Mutating a nanobody against a streptococcal GTP cyclohydrolase

The target was GTP cyclohydrolase from Streptococcaceae, possibly a single domain of it: MAFEQTNGRYASFGVVTSLPGEVIDSFWYVIDHYLKGVIPLKSVIRFSIKNRRGKITLVFSQEGYKNVLAVDLSSRFDPFYPSTILVMDKQGKETITLPDEVTLL

The starting nanobody, numbered sequentially along its chain, was: QVQLQESGGGLVQAGGSLRLSCAAAGRTSSIKQMGWFRQAPGKEREFVGTMLWLSGTTYYADSVKGRFIISRDNAKNTVYLQMNSLKPEDTAVYYCAASSRGSVYESLYDYWGQGTQVTVSS

In silico complex, binder last:
Amino acid sequence: MAFEQTNGRYASFGVVTSLPGEVIDSFWYVIDHYLKGVIPLKSVIRFSIKNRRGKITLVFSQEGYKNVLAVDLSSRFDPFYPSTILVMDKQGKETITLPDEVTLL
Amino acid sequence: QVQLQESGGGLVQAGGSLRLSCAAAGRTSSIKQMGWFRQAPGKEREFVGTMLWLSGTTYYADSVKGRFIISRDNAKNTVYLQMNSLKPEDTAVYYCAASSRGSVYESLYDYWGQGTQVTVSS
């Protein structure tokens, strides 16, 4: 299972230029406190950034998992934020990135 | 207010390693991100790398990626820059900076250290 041992956390260029650090930190908070040890996480997981009453709601999904998990944040929503974020685990190297940045391999 | 103090600069031969430290003091609870910048003589200051304080998430400039590692000691409010495989073009004054907002953009860093000189001889 992915995300079991963290050896480092990284952000892509697209993420650091489009999201504030506090919003980036919120993804890790959701992973650590709502997902790890609760859901068997795959090596690529997906979040949608949604607007709920002017605040961010993160909607988790992954391939082969029927249900979604939504977590309300206190951070304000901004329509210029990316709508989709991927988080990837490669042998403990955990990276938050944009979908179009993964295809640049 | 936040006060930043760098240490660990010096002279090192190409291919060598050096570790910089940046200690934060004062109202450190407002810090969201700590980063490293550098300025070589006659050049503009450039971004080196950053760490989000809460999660430890890092991001590096392409020129140092894979050679430089940012780490932290939460108990001491200290961030480190481990510099490996040093090249003469890494010669610069290295600055520690802290931001309450989080970004790679220099203009969004609120607090700055005085800088520490790193010289890499060929």

All structures and outcomes here were computed, with each effect reflecting the score of a predicted interface, and none was confirmed by experiment.

The first mutant, L54->Y/Y59->R, was far inferior by the score to the starting design, which remained the reference. Both positions lay in the nanobody's CDR2 loop, where L54 had rested against target D25 and Y59 against target S12, F13 and V16. The mutant could not be placed on the target with confidence. Arginine is long enough to reach a patch like F13 and V16, but a flexible, charged chain is probably a poor substitute for an aromatic ring there. The bulkier Y54 may also have contributed.

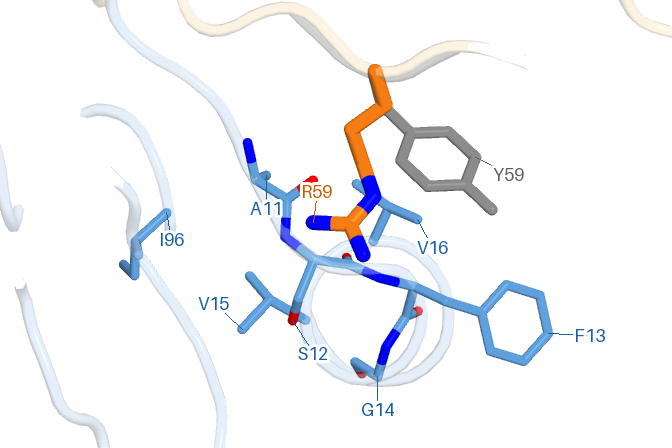
Y59->R is overlaid on the reference pose near target S12, F13 and V16, with the old side chain gray, the new one orange and target residues blue. The close-ups each come from a single predicted structure, whose polar contacts are dashed; the text counts only contacts that most of the models share.

With G56->K/Y59->N, the design was far inferior by the score and had no reliable pose. G56 in CDR2 had only grazed target R9, so lysine may have brought two positive charges together. Asparagine at 59 was also much shorter and more polar than the ring that had covered target F13 and V16.

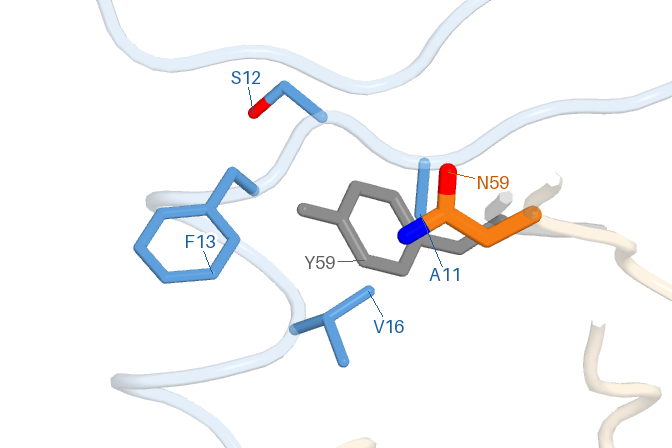
Y59->N is shown with target A11, S12, F13 and V16.

L52->V/S55->A gave a design far inferior by the score, with no dependable placement. In CDR2, L52 had packed against G21, I24 and D25 on a target helix, while S55 had hydrogen-bonded to target D25 and leaned on target W28. These mutations look mild, but valine has less reach than leucine and alanine lacks serine's hydroxyl. Either loss could have loosened the fit against the helix.

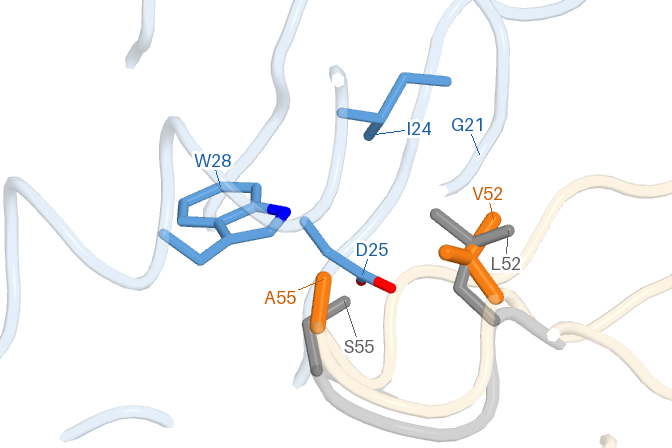
L52->V/S55->A is overlaid on the reference pose beside target G21, I24, D25 and W28.

The mutant L52->D/Y105->F was far inferior by the score, and its position on the target was uncertain. Y105 in CDR3 had only brushed target T17, and phenylalanine kept its ring. The likelier cause was aspartate at 52, which replaced a hydrophobic neighbor of target I24 with a negative charge near the acidic target D25.

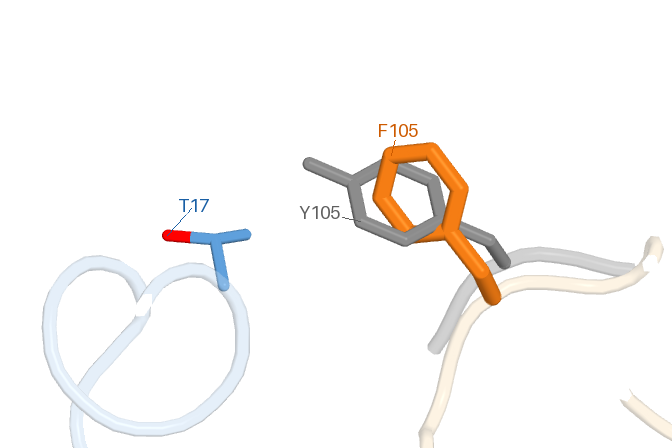
Y105->F is overlaid on the reference pose next to target T17.

Y59->T/Y105->W was inferior by the score, though less severely than the preceding mutants. It too lacked a trustworthy pose. Threonine offers a methyl group but probably could not span target S12, F13 and V16 as Y59 had. Tryptophan enlarged the nanobody's ring near target T17, and whether that softened or added to the loss could not be told.

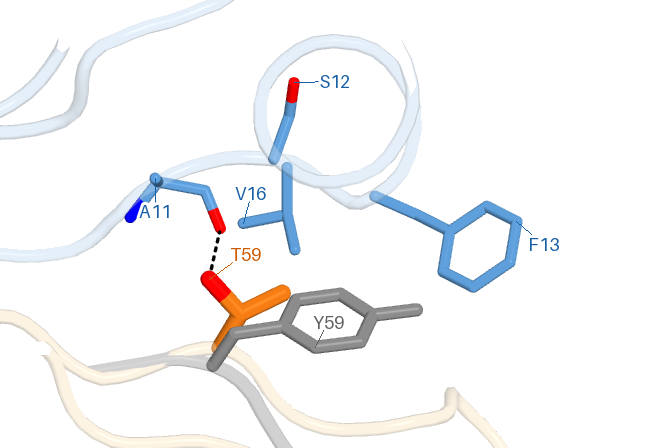
Y59->T is shown against target A11, S12, F13 and V16.

For Y59->D/G102->D, the result was far inferior by the score, with no convincing complex. Aspartate at 59 offered a charge to the largely nonpolar patch that the tyrosine had covered. G102 in CDR3 had lain lightly against target P20 and G21, and a carboxylate there could have been costly as well, since charged groups resist losing their surrounding water.

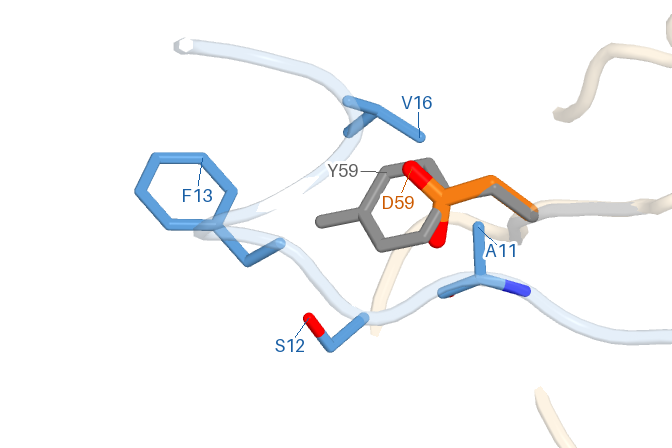
Y59->D is overlaid on the reference pose among target A11, S12, F13 and V16.

T57->Q/Y105->S proved far inferior by the score and yielded no settled pose. T57 in CDR2 had done two jobs, packing along the target strand at R9, Y10 and A11 and hydrogen-bonding to target W28. Glutamine can also form hydrogen bonds, but its polar group sits farther from the backbone and may not have fitted the same space. Serine at 105 meanwhile removed the ring near target T17.

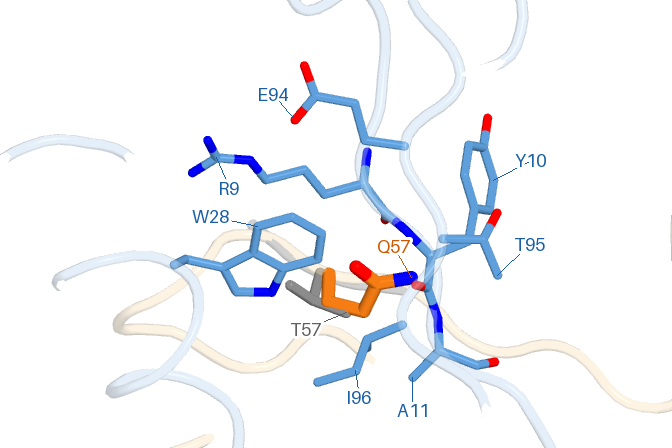
T57->Q is overlaid on the reference pose, with target R9, Y10, A11 and W28 among the residues drawn.

The mutant G56->L/R101->S was superior by the score and became the reference. L56 only grazed target R9, as the glycine had. In CDR3, R101 had made a backbone-to-backbone hydrogen bond with target G21. S101 had no lasting target contact, but that bond passed to the nanobody's G102, and Y105 gained a hydrogen bond to the backbone of target T17. In CDR2, L52 and L54 stopped packing against target D25. The gain may have come from CDR3 settling differently, although neither mutation was tested alone.

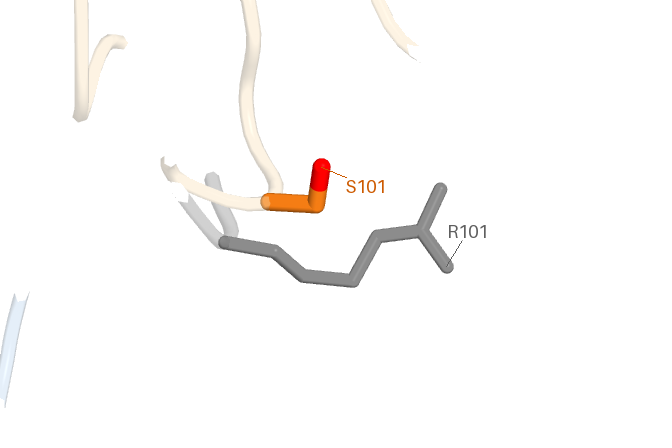
R101->S is shown, with no target residue close enough to be drawn.

L56->G/Y109->W, made on this new reference, was inferior by the score. Position 56 still just skimmed target R9, and neither tyrosine nor tryptophan at CDR3 position 109 held a target contact. Elsewhere, L54 regained its packing on target D25 and Y105 lost its hydrogen bond to target T17, undoing part of the previous rearrangement. The effect therefore seemed indirect, perhaps because glycine made CDR2 more flexible or tryptophan disturbed CDR3.

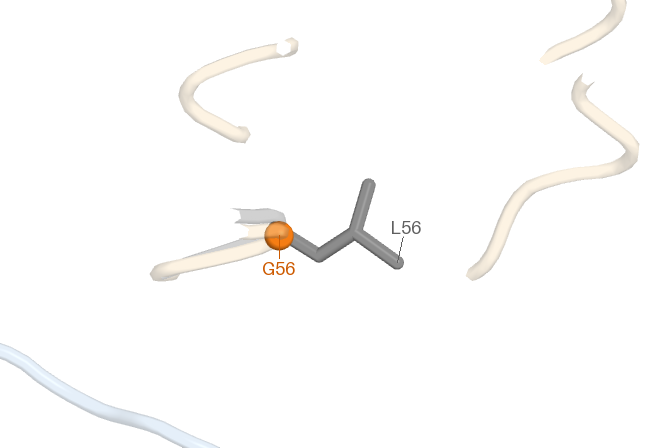
L56->G is shown, with no target residue within drawing distance.

With L56->D/Y59->K, the design was far inferior by the score and could not be positioned reliably. Aspartate in place of L56 might in principle pair with target R9, but no benefit was evident. Lysine at 59 repeated the pattern of arginine, putting a charged chain where a flat ring had met target F13 and V16.

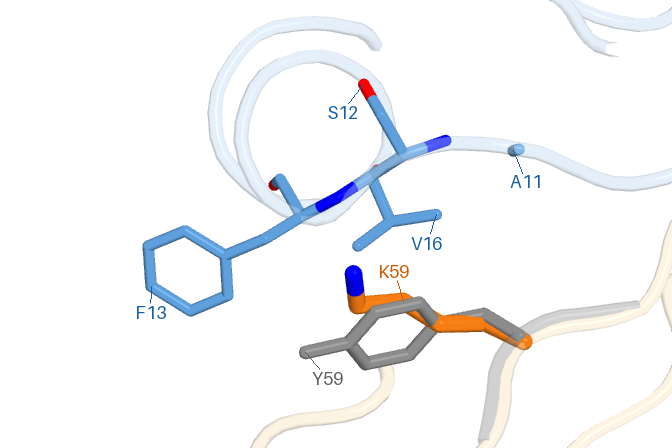
Y59->K is overlaid on the reference pose facing target A11, S12, F13 and V16.

Y59->Q/G102->R came out far inferior by the score, without a credible pose. Glutamine is uncharged, so if position 59 was responsible, avoiding a charge was not enough to replace the ring on target F13 and V16. G102 now made the backbone hydrogen bond to target G21, and a large arginine could have crowded that close approach.

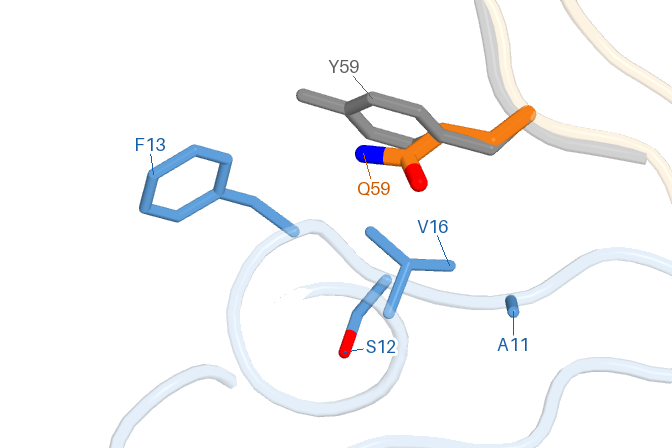
Y59->Q is overlaid on the reference pose near target A11, S12, F13 and V16.

The mutant L56->D/Y105->Q was inferior by the score. It kept a defined pose, in which D56 only brushed target R9 and formed no salt bridge. Y105 had packed against target T17 and hydrogen-bonded to its backbone, whereas Q105 made no consistent target contact, a plausible reason for the decline. Since D56 was compatible with a pose here, lysine at 59 became the stronger suspect in the earlier L56->D/Y59->K.

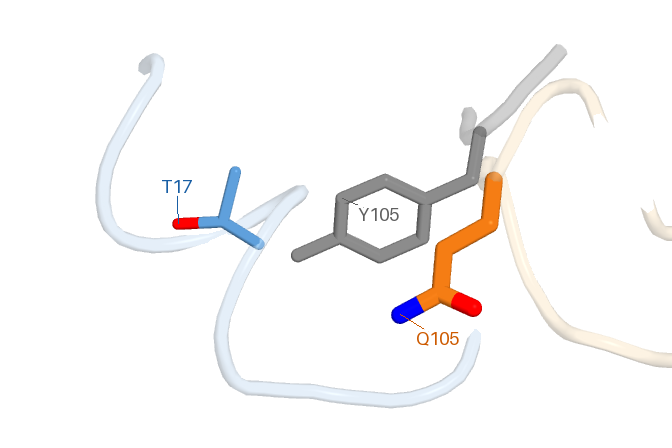
Y105->Q is shown beside target T17.

L52->P/Y59->T was far inferior by the score, and no clear placement emerged. Proline removed the leucine that had packed against target G21 and I24, and its constrained backbone may have distorted CDR2. Threonine again took away the ring over target F13 and V16, so two separate packing sites were altered at once.

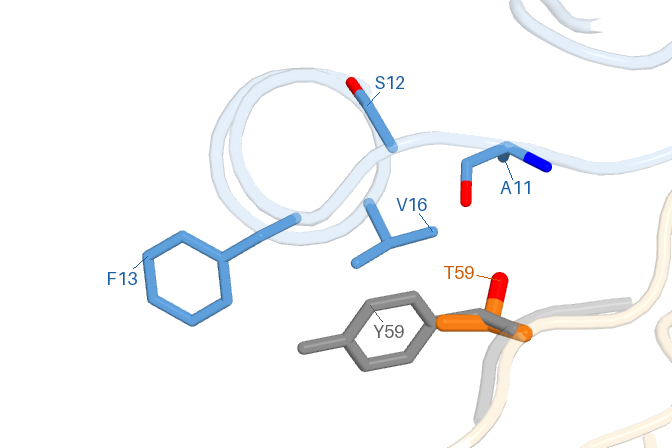
Y59->T is overlaid on the reference pose with target A11, S12, F13 and V16.

For Q33->I/L56->G, the design was far inferior by the score and its pose was unresolved. Q33 in CDR1 had made no persistent target contact, and L56 had only skimmed target R9, so the contacts did not explain the loss. Glycine at 56 had allowed a pose in earlier designs, which hinted that isoleucine at 33 disturbed the nanobody's own loops.

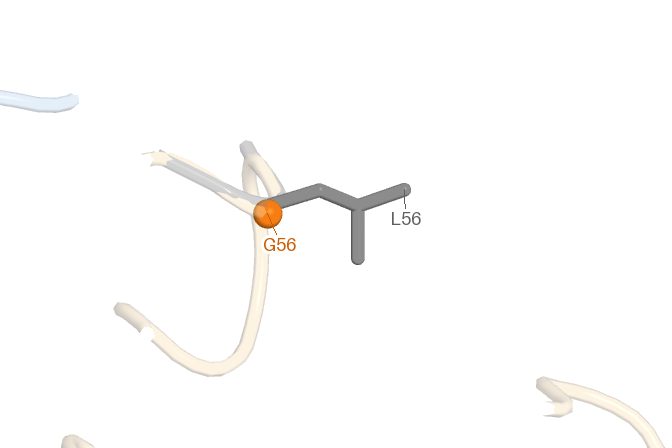
L56->G is shown, with no target residue near enough to appear.

L52->Y/S55->Y produced a design far inferior by the score, with no secure pose. L52 had fitted against target G21 and I24, and the small S55 had bonded to target D25 beside target W28. Two tyrosines probably overfilled the space along this helix. Tyrosine retains a hydroxyl, but holds it much farther out than serine does.

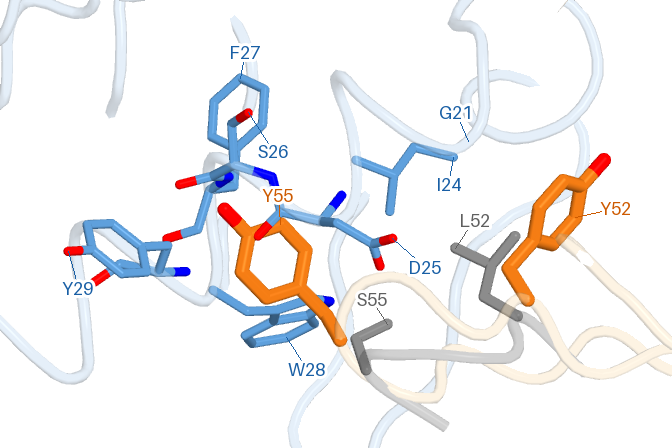
L52->Y/S55->Y is overlaid on the reference pose along target G21, I24, D25 and W28.

The mutant S55->A/Y59->N was far inferior by the score and had no well-defined position on the target. It removed both the hydroxyl suited to target D25 and the ring that had covered target S12, F13 and V16. Each mutation had appeared earlier in a different, equally unfavorable pair, so their separate costs stayed unknown.

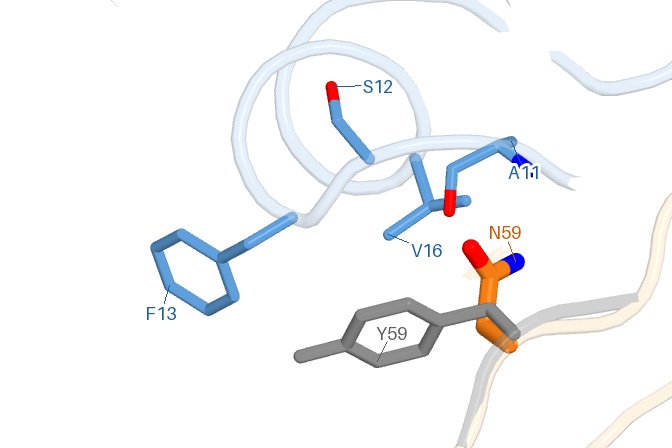
Y59->N is overlaid on the reference pose alongside target A11, S12, F13 and V16.

T57->E/T58->S was far inferior by the score, with no pose that could be trusted. T57 had packed on target Y10 and A11 and bonded to target W28. Its CDR2 neighbor T58 had paired backbone to backbone with target R9 and A11, much like adjacent strands in a sheet, and made a further hydrogen bond to the R9 backbone. Serine could in principle keep those bonds, although it favors strand geometry less than threonine. The longer, charged glutamate at 57 seemed the greater disturbance.

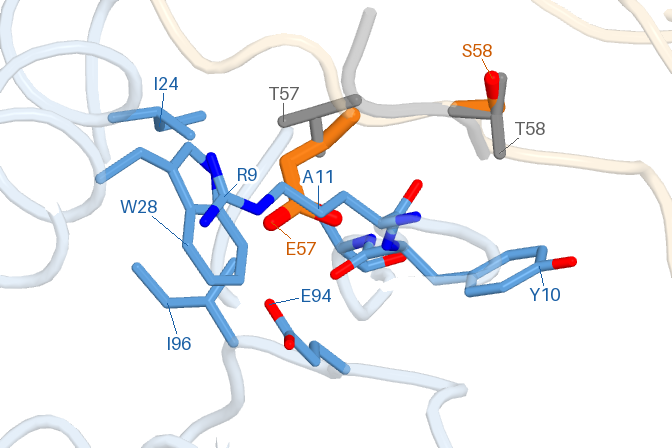
T57->E/T58->S is overlaid on the reference pose near target R9, Y10, A11, I24 and W28.

The mutant L56->I/G102->S was far superior by the score and became the reference. I56 still only grazed target R9. S102 kept the backbone hydrogen bond to target G21 and added packing against it. T57 gained a contact with target I24, and Y105 gave up its hydrogen bond to target T17 but now packed against target F13 and V16 too. That bond was thus dispensable in this setting. Serine may have filled a small gap while the branched isoleucine steadied CDR2, but the credit belonged to the pair.

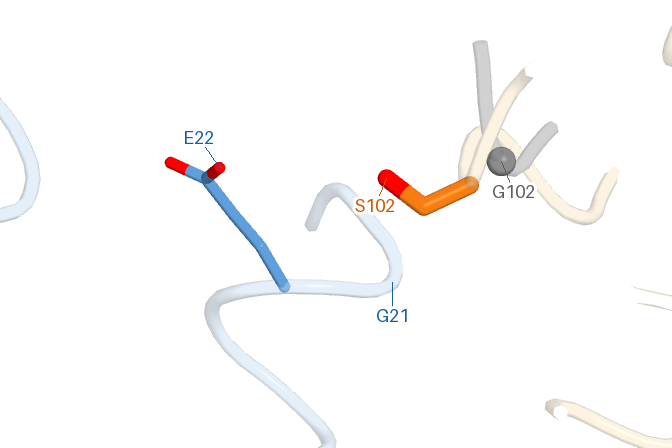
G102->S is shown with target G21 and E22.

This design was the best overall, carrying G56->I/R101->S/G102->S relative to the start. It was far superior to the starting nanobody by the score, although its predicted interface was only moderately confident.

Its sequence was: QVQLQESGGGLVQAGGSLRLSCAAAGRTSSIKQMGWFRQAPGKEREFVGTMLWLSITTYYADSVKGRFIISRDNAKNTVYLQMNSLKPEDTAVYYCAASSSSSVYESLYDYWGQGTQVTVSS

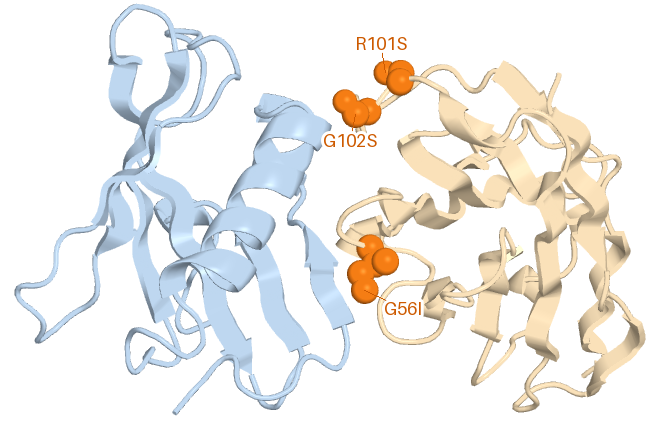
The whole final complex is shown with the target pale blue, the nanobody pale orange and the side chains that differ from the start as orange spheres.

Against this target, the predictions favored keeping the CDR2 core: a medium-sized hydrophobic L52 against target G21 and I24, a small hydroxyl-bearing S55 at target D25 and W28, a compact T57 bonded to target W28, and T58 paired with the target strand at R9 and A11. They also favored the aromatic Y59 over target S12, F13 and V16. The nanobody's framework Y60 on target Y10 and its V104 on target V16 completed these contacts but were never mutated.

In CDR3, the predictions favored small serines at 101 and 102, with the latter meeting target G21, and a tyrosine at 105 lying over target F13, V16 and T17. Both improved designs had an aliphatic side chain at nanobody position 56, despite its slight contact with the target. They disfavored mutants with a polar or charged replacement for Y59, any tested substitute for L52, alanine or tyrosine at 55, a longer side chain at 57, a charge at 102, or no ring at 105. Because every mutant carried two mutations, these preferences were inferred from pairs, and their effect on binding remained a prediction.